Q: The target is a response regulator receiver domain-containing protein from Methylocapsa: MPDKSVVLVVEDEPFVRELIVLELEDAGFEVVTAESGDEAAYILPKMARIDLLLTDIRMPGKVNGWFLADMARCRRPNLPVIYTSGFSPQHDKEVEDSIFLPKPYRAGEVLNALRQLNLREAAV

The starting antibody Fv, with its heavy (HC) and light (LC) chains each numbered sequentially, is: VH: EVQLVESGGGLVQPGGSLRLSCAASGFIDDFDSDHWVRQAPGKGLEWVASILLLGGFTSYADSVKGRFTISADTSKNTAYLQMNSLRAEDTAVYYCARDSGPKPSEPDAMVYWGQGTLVTVSS VL: DIQMTQSPSSLSASVGDRVTITCRASQSTIHHHAWYQQKPGKAPKLLIYSASNLGSGVPSRFSGSRSGTDFTLTISSLQPEDFATYYCQQAGPVPSRETFGQGTKVEIK

The two are predicted to dock like this:
């Protein structure tokens, strides 16, 4: 049996986080959660396997989604990154080959975005 | 090179308090985490608490949650463990340790360790 | 919670022997795994990180491997300075905790 794709979901709103976790698990992901960018920054280097970072841009604490994605790409230069936002972000801080998903979003949109990111990586 | 030095251990009565310090030499990396790990006499290693130096995310072992507080002062490159409501089973050598963050050239484990400081909780 | 079961708890060996220590995680395989060496009265020293990578200055006679939830530390030819206690560790992220095995004491036969 192939291993499930592992996603790190970084979302500070408890209800939003619970909903997307349930949808992603139903879609066949193994989901790891962080309630803040600071928790995610603690967790991320300790994950032996991750296939997707799904992160809010603005979160409480010192680590925001822009910084977290940069950090993730230090050890994992090809890690797919999807930013989520409830606002129209400035598009000058994102990591290369990433996608924005506006809130509210569904697991199906996450899957489509991941497929698109994986196609970009395979074409190189 | 990072060197860690613990201090603040000693003899304390049950129910008392102690504050341990972990002074680090060298420059702080943004995403380093500091940890306290204790070892009771003749026993194994037991993780106590961790703090992410940037942002201050903290985590605790169940055995100390609510009694111990980890903190850091990055301007002094020092981490602390405030230990309250001490019990005899808290008697141990307390080590501080630091892991490197996500830097590709650094291990993602507890690379740097102090020499330990002894805490004895006894009547 | 993840539990780390380390085996054996102690062993006796001679210089030159091949020594193998196993650590079993109770659940997840998505976490990093490390091995530490500790000599009496000294702080632990990192030997292996990310299951199989040697720490700085660690002799090549040490190696680590992973098979599923089983993690193995091997010393290919035991040296006098290798008599120590060895600990495995699984780092977070879930539930953002650090977990050590109970230790394996390697003694001179």
């Amino acid at each position: 049996m192939p291993d499930k794709s592992v996603v790190l979901v970084v979302e500070d709103e408890p209800f939003v986080r619970e909903l997307i976790v349930l949808e992603l698990e139903d879609a066949g992901f193994e989901v790891v959660t962080a309630e803040s960018g600071d928790e995610a920054a603690y967790i991320l280097p300790k994950m032996a396997r991750i296939d997707l970072l799904l992160t809010d841009i603005r979160m409480p604490g010192k680590v925001n989604g822009w910084f977290l994605a940069d950090m993730a790409r230090c050890r994992r230069p090809n890690l797919p990154v999807i930013y989520t936002s409830g606002f129209s972000p400035q598009h000058d801080k994102e990591v290369e080959d990433s996608i924005f998903l506006p809130k509210p979003y569904r697991a199906g949109e996450v899957l489509n975005a991941l497929r698109q990111l994986n196609l970009r990586e395979a074409a190189v | 090179e990072v060197q860690l030095v613990e201090s603040g251990g000693g003899l304390v009565q049950p129910g008392g308090s102690l504050r341990l310090s972990c002074a680090a030499s060298g420059f702080i990396d943004d995403f380093d985490s500091d940890h306290w790990v204790r070892q009771a006499p003749g026993k194994g290693l037991e993780w106590v608490a961790s703090i992410l130096l940037l942002g201050g995310f903290t985590s605790y072992a169940d055995s100390v949650k609510g009694r111990f507080t980890i903190s850091a002062d990055t301007s002094k490159n020092t981490a602390y463990l405030q230990m309250n409501s001490l019990r005899a089973e808290d008697t141990a050598v307390y080590y501080c340790a630091r892991d490197s963050g996500p830097k590709p050239s650094e291990p993602d484990a507890m690379v740097y360790w102090g020499q330990g400081t002894l805490v004895t909780v006894s009547s | 919670d993840i539990q780390m079961t380390q085996s054996p708890s102690s062993l006796s060996a001679s210089v030159g022997d091949r020594v193998t220590i196993t650590c079993r995680a109770s659940q997840s395989t998505i976490h990093h795994h490390a091995w530490y060496q500790q000599k009496p009265g000294k702080a632990p020293k990192l030997l292996i990180y990310s299951a199989s990578n040697l720490g700085s200055g660690v002799p090549s006679r040490f190696s680590g491997s992973r098979s599923g939830t089983d993690f193995t530390l091997t010393i290919s030819s035991l040296q006098p300075e290798d008599f120590a206690t060895y600990y495995c560790q699984q780092a977070g992220p879930v539930p953002s905790r650090e977990t050590f095995g109970q230790g394996t004491k390697v003694e001179i036969k």

A: Every structure and binding outcome here comes from computation rather than experiment.

Q: LC I30 touches the target's V6 and V32 and bonds to the A48 backbone, while LC H32 meets K46 and A48. Does LC I30->L + LC H32->F sacrifice predicted binding strength?

A: Yes, strength is sacrificed. Both backbone hydrogen bonds survive, the leucine trades V32 for E30, and the phenylalanine adds P45 and M47. These contacts don't explain the loss.

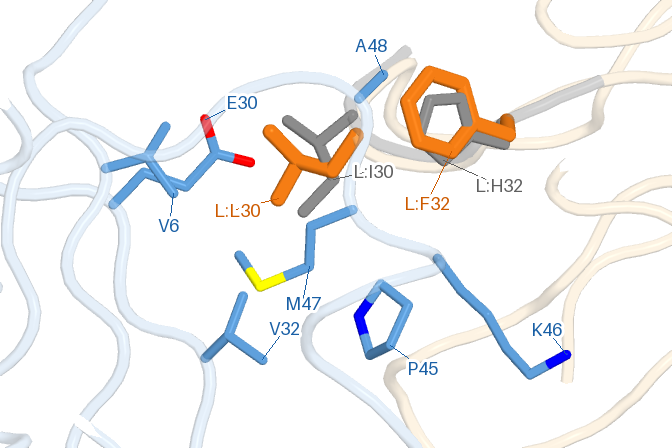
LC I30->L + LC H32->F beside target V6, E30, V32 and P45 to A48, with old side chains gray, new ones orange and the target blue. Here and below, any dashes link polar atoms that lie close in one sampled model; the text goes by what most predictions agree on, which may be fewer bonds.

Q: HC G55 grazes target D38 and K62, and LC S96 hydrogen-bonds to E39 and touches Y42. How does HC G55->H + LC S96->H change modelled binding?

A: It erodes binding. HC H55 reaches D38 and V63, and LC H96 keeps the serine's contacts and adds I43. However, HC S33, L52 and L54 lose contacts, so the rings may crowd their neighbours.

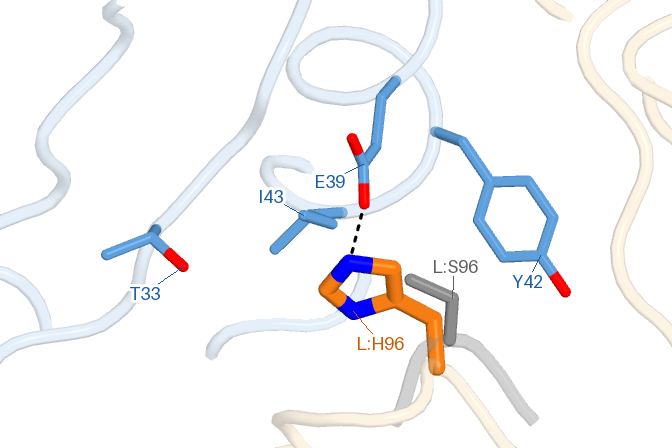
LC S96->H with target T33, E39, Y42 and I43.

Q: HC S50 hydrogen-bonds to target Y42, and LC P93 brushes I43. Would HC S50->E + LC P93->V make a stronger or a weaker candidate?

A: Weaker, the prediction suggests. The glutamate keeps the hydrogen bond and pairs with K46, and the valine meets I43 and K46. But HC S33 and H35 lose Y42, perhaps because glutamate fits poorly there.

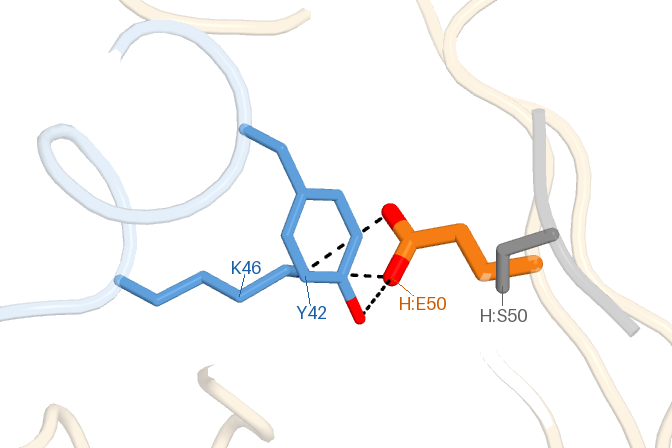
HC S50->E with target Y42 and K46.

Q: HC L54 rests on target K62 and V63, and LC H31 lightly touches K46 and A48. Is HC L54->F + LC H31->D expected to enhance or reduce affinity?

A: It is expected to reduce it sharply. No reliable pose emerges, so contacts can't show whether the ring or the charge is responsible.

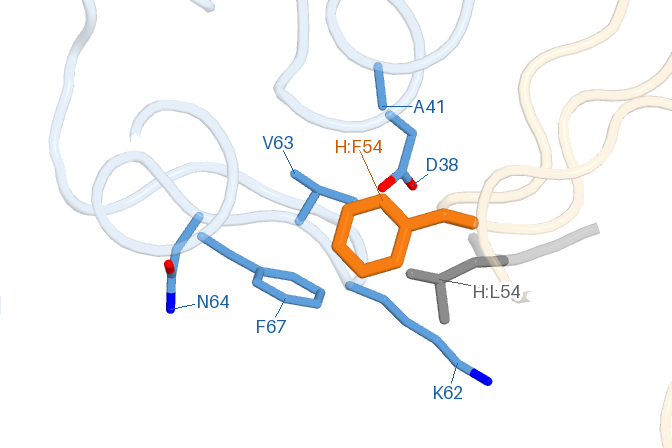
HC L54->F laid onto the earlier pose, near target D38, A41, K62, V63 and F67.

Q: HC G55 skims target D38 and K62, and LC A91 touches K46. Does HC G55->V + LC A91->T cost any predicted binding?

A: No, it gains binding and becomes the running best. The valine takes over D38 and V63 from HC L52 and L54, the threonine only grazes K46, and LC S28 gains a hydrogen bond to E30. A compact hydrophobic group may fill the space glycine leaves, though either replacement could be responsible.

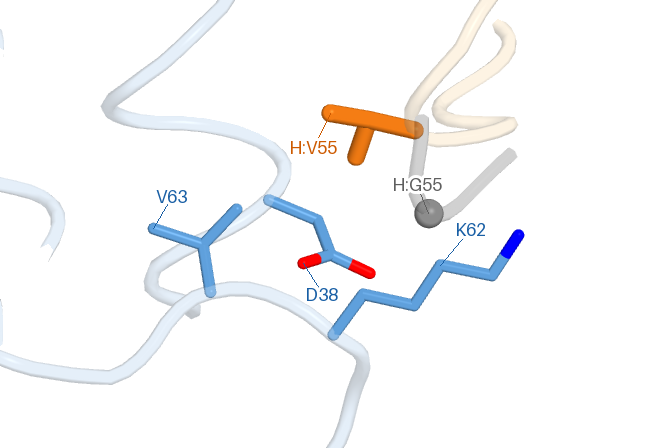
HC G55->V with target D38, K62 and V63.

Q: In this new running best, HC F57 lies against target D38, E39 and Y42, and HC P102 against P45. Does HC F57->R + HC P102->D sacrifice modelled strength?

A: Yes, a great deal, and the pose becomes uncertain. Arginine might seem suited to the target's acids, but swapping two nonpolar rings for charges may remove needed packing.

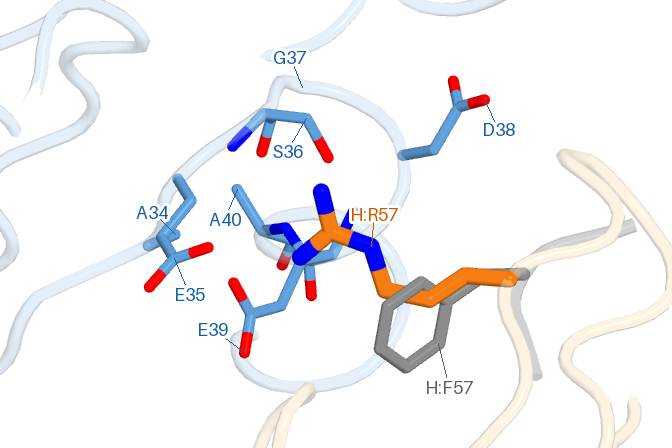
HC F57->R laid onto the earlier pose, beside target A34 to A40.

Q: HC L52 touches target A41 and Y42, and HC F57 covers D38, E39 and Y42. What does HC L52->E + HC F57->D do to predicted binding?

A: It erodes it, and the pose shifts. The glutamate still touches Y42, but the aspartate sits near E39, where like charges probably repel. HC S50 also loses Y42.

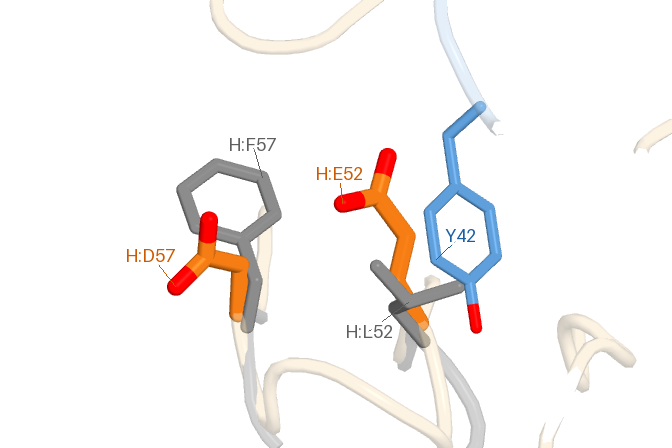
HC L52->E + HC F57->D with target Y42, the old binder laid onto the new pose.

Q: Again HC L52 meets target A41 and Y42, and HC P102 meets P45. Would HC L52->R + HC P102->G be stronger or weaker?

A: Much weaker in the model. The arginine bonds to the Y42 backbone and the glycine's backbone to R75, but HC S50 loses its hydrogen bond to Y42. HC 52 may suit neither charge, and glycine may loosen its loop.

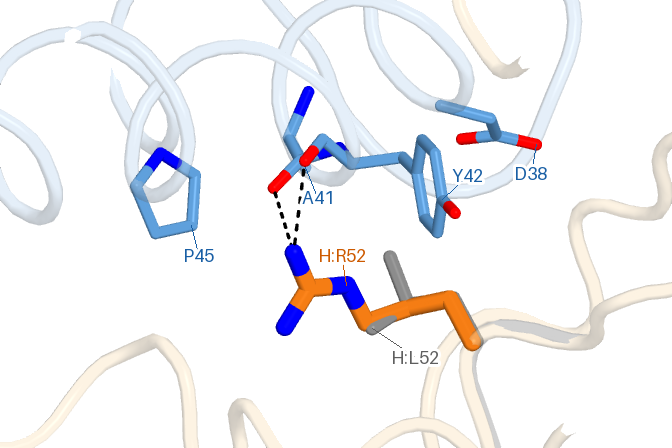
HC L52->R with target D38, A41, Y42 and P45.

Q: With HC F57 on target D38, E39 and Y42, and HC P102 on P45, is HC F57->Y + HC P102->T expected to enhance or reduce affinity?

A: It is expected to do neither, so the running best stays. Tyrosine keeps the same contacts, and threonine just brushes R75. An aromatic ring seems to be what HC 57 needs, while HC 102 can do without proline.

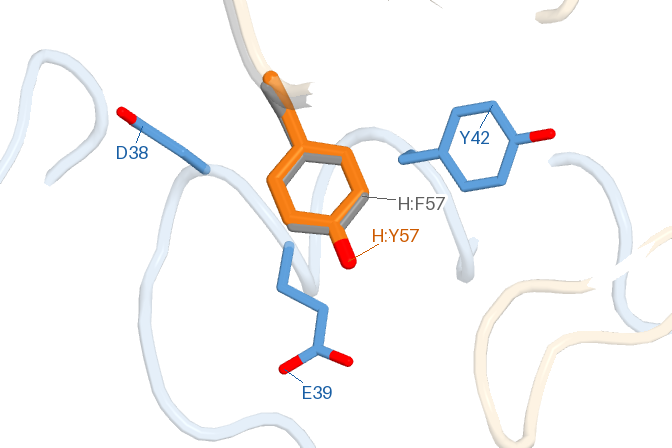
HC F57->Y with target D38, E39 and Y42.

Q: HC F31 touches target M71, and LC S96 meets E39 and Y42. Does HC F31->I + LC S96->Y cost anything in the prediction?

A: Yes, binding is lost. The isoleucine finds no lasting contact, and the tyrosine lies on Y42 and I43 without bonding to E39. Losing M71 or adding bulk at LC 96 could explain it.

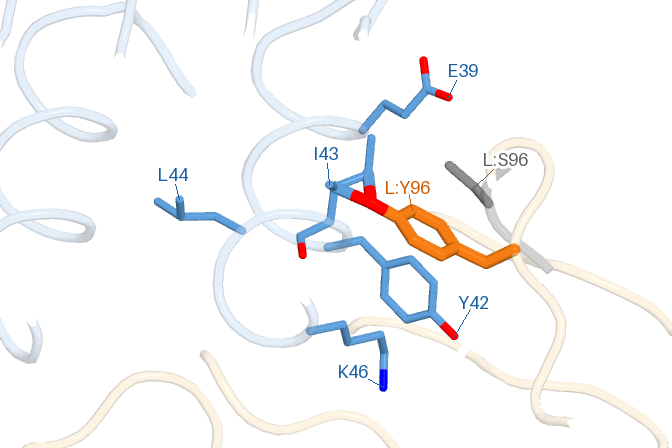
LC S96->Y with target E39, Y42, I43, L44 and K46.

Q: HC F31 sits on target M71, and HC D108 forms a salt bridge with R75. Does HC F31->L + HC D108->Q sacrifice predicted strength?

A: No, strength is preserved, though neither replacement is kept. Leucine holds M71, and glutamine rests against P45 and R75. Neither the ring nor this salt bridge appears essential.

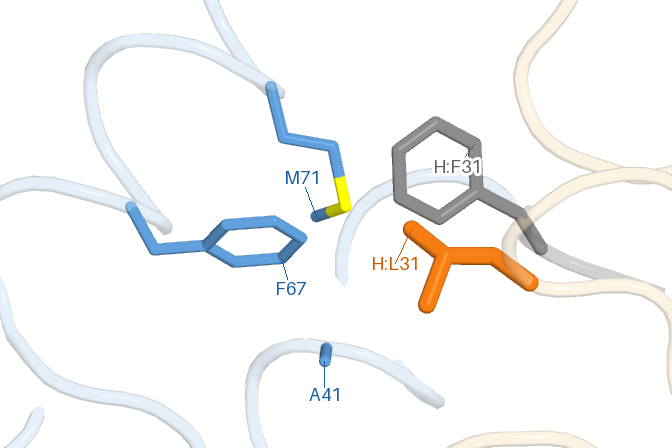
HC F31->L with target A41, F67 and M71.

Q: HC P107 has no lasting target contact, while LC S96 bonds to E39 and touches Y42. How does HC P107->G + LC S96->P change modelled binding?

A: It boosts binding and becomes the running best, although neither new residue keeps a target contact. HC S59 gains Y42, HC D108 replaces HC D99 in pairing with K46, and LC H32 bonds to the P45 backbone, while LC E98 loses its bond to Y42. Moving prolines plausibly reshapes the loops, but neither replacement can be credited alone.

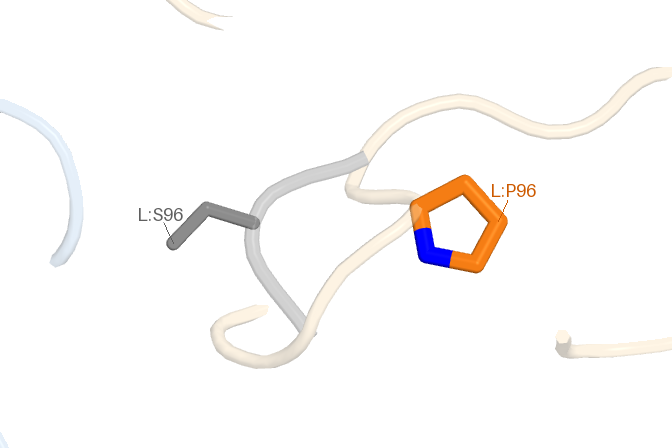
LC S96->P, the old binder laid onto the new pose, with no target residue close enough to draw.

Q: In that design, HC H35 grazes target K46 and HC S50 hydrogen-bonds to Y42. Would HC H35->W + HC S50->I be stronger or weaker?

A: Far weaker, by prediction. Tryptophan meets K46 and isoleucine touches Y42, but the hydrogen bond goes, as does HC S59's contact with Y42. The site probably has little room for bulk.

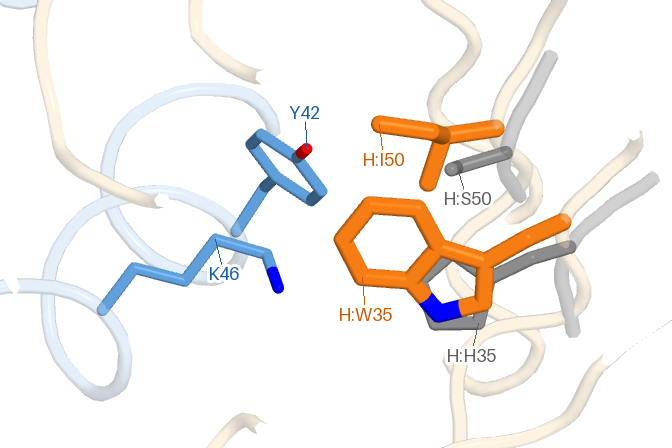
HC H35->W + HC S50->I with target Y42 and K46.

Q: HC V55 touches target D38 and V63, and LC H32 bonds to the P45 backbone and lies along K46 to A48. Is HC V55->Y + LC H32->L expected to enhance or reduce affinity?

A: Neither is expected, and the running best stands. The tyrosine spreads over K62, V63, F67 and M71, while the leucine keeps only K46 and A48. Gain and loss may cancel.

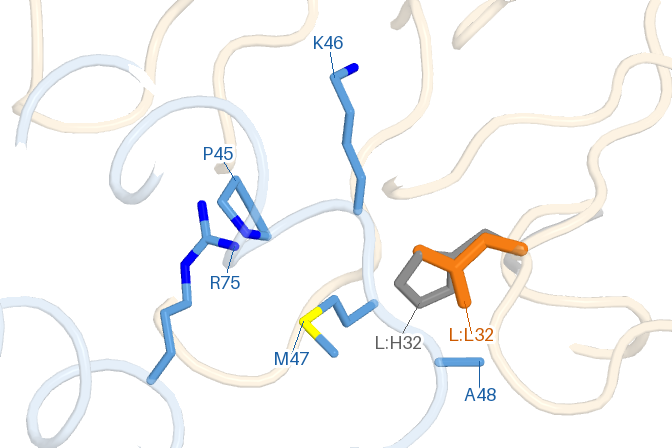
LC H32->L with target P45 to A48 and R75.

Q: LC T91 and LC G92 both skim target K46. Does LC T91->S + LC G92->F cost any modelled binding?

A: Yes, binding is lost. The serine touches K46, but the phenylalanine finds no steady partner. HC D99 retakes K46 from HC D108, and HC S59 leaves Y42, suggesting that the earlier rearrangement is partly undone.

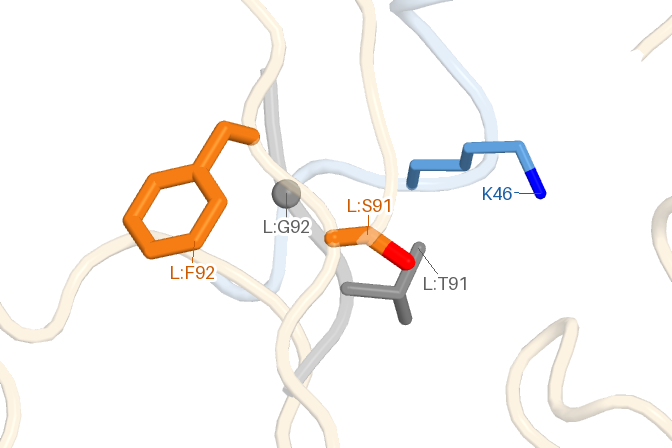
LC T91->S + LC G92->F with target K46.

Q: HC L54 brushes target K62, and HC V55 meets D38 and V63. Does HC L54->N + HC V55->F sacrifice predicted strength?

A: Yes, strength is sacrificed. The asparagine has no stable contact, and the phenylalanine moves to F67 and M71. Tyrosine reached those too but retained V63, so losing V63 or the leucine may matter.

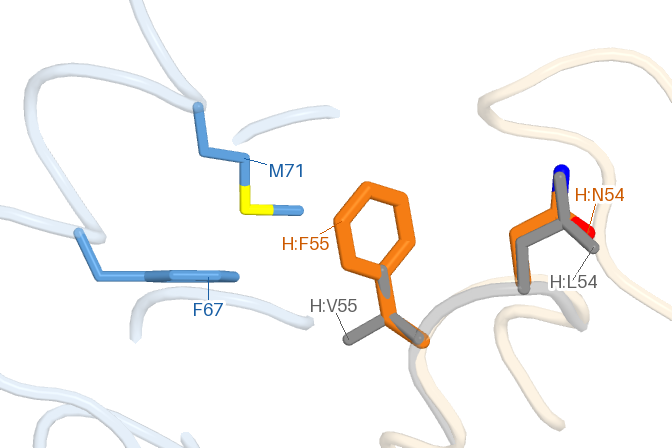
HC L54->N + HC V55->F with target F67 and M71, the old binder laid onto the new pose.

Q: Which design is best overall?

A: The one carrying HC G55->V + HC P107->G + LC A91->T + LC S96->P. It has a confidently modelled interface and is predicted to bind far better than the start: VH: EVQLVESGGGLVQPGGSLRLSCAASGFIDDFDSDHWVRQAPGKGLEWVASILLLVGFTSYADSVKGRFTISADTSKNTAYLQMNSLRAEDTAVYYCARDSGPKPSEGDAMVYWGQGTLVTVSS VL: DIQMTQSPSSLSASVGDRVTITCRASQSTIHHHAWYQQKPGKAPKLLIYSASNLGSGVPSRFSGSRSGTDFTLTISSLQPEDFATYYCQQTGPVPPRETFGQGTKVEIK

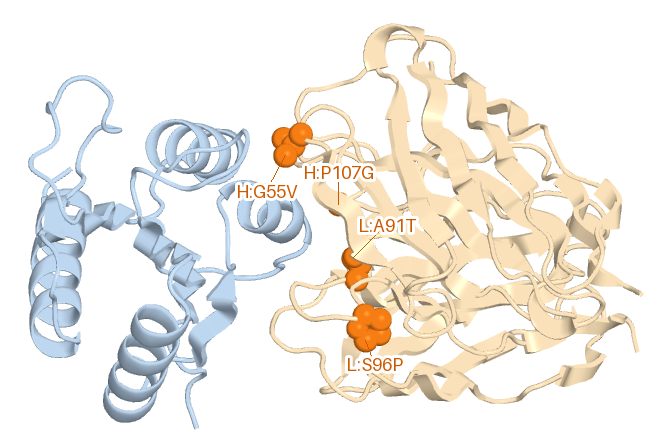
The final complex, with the target pale blue, the binder pale orange and the changed side chains as orange spheres.

Q: What does this target want from a binder?

A: The predictions favor enclosing target Y42 with a small hydrogen-bonding serine at HC 50, a nonpolar leucine at HC 52 and an aromatic ring at HC 57, supported by HC S59. Nearby, they favor valine at HC 55 against D38 and V63, and phenylalanine or leucine at HC 31 against M71.

Charges pair up where target K46 meets HC D108 and LC E98, and where E39 meets LC R97. Backbone bonds link HC G101 and P102 to R75 and LC I30 to A48, while LC H32 bonds to P45. Glycine at HC 107 with proline at LC 96 seems to help through loop shape.

The predictions argue against charges at HC 52 and 57, larger side chains at HC 50, and aromatic rings at LC 92 and 96. Because replacements come in pairs, each preference is an inference, and added contacts alone often fail to improve predicted binding.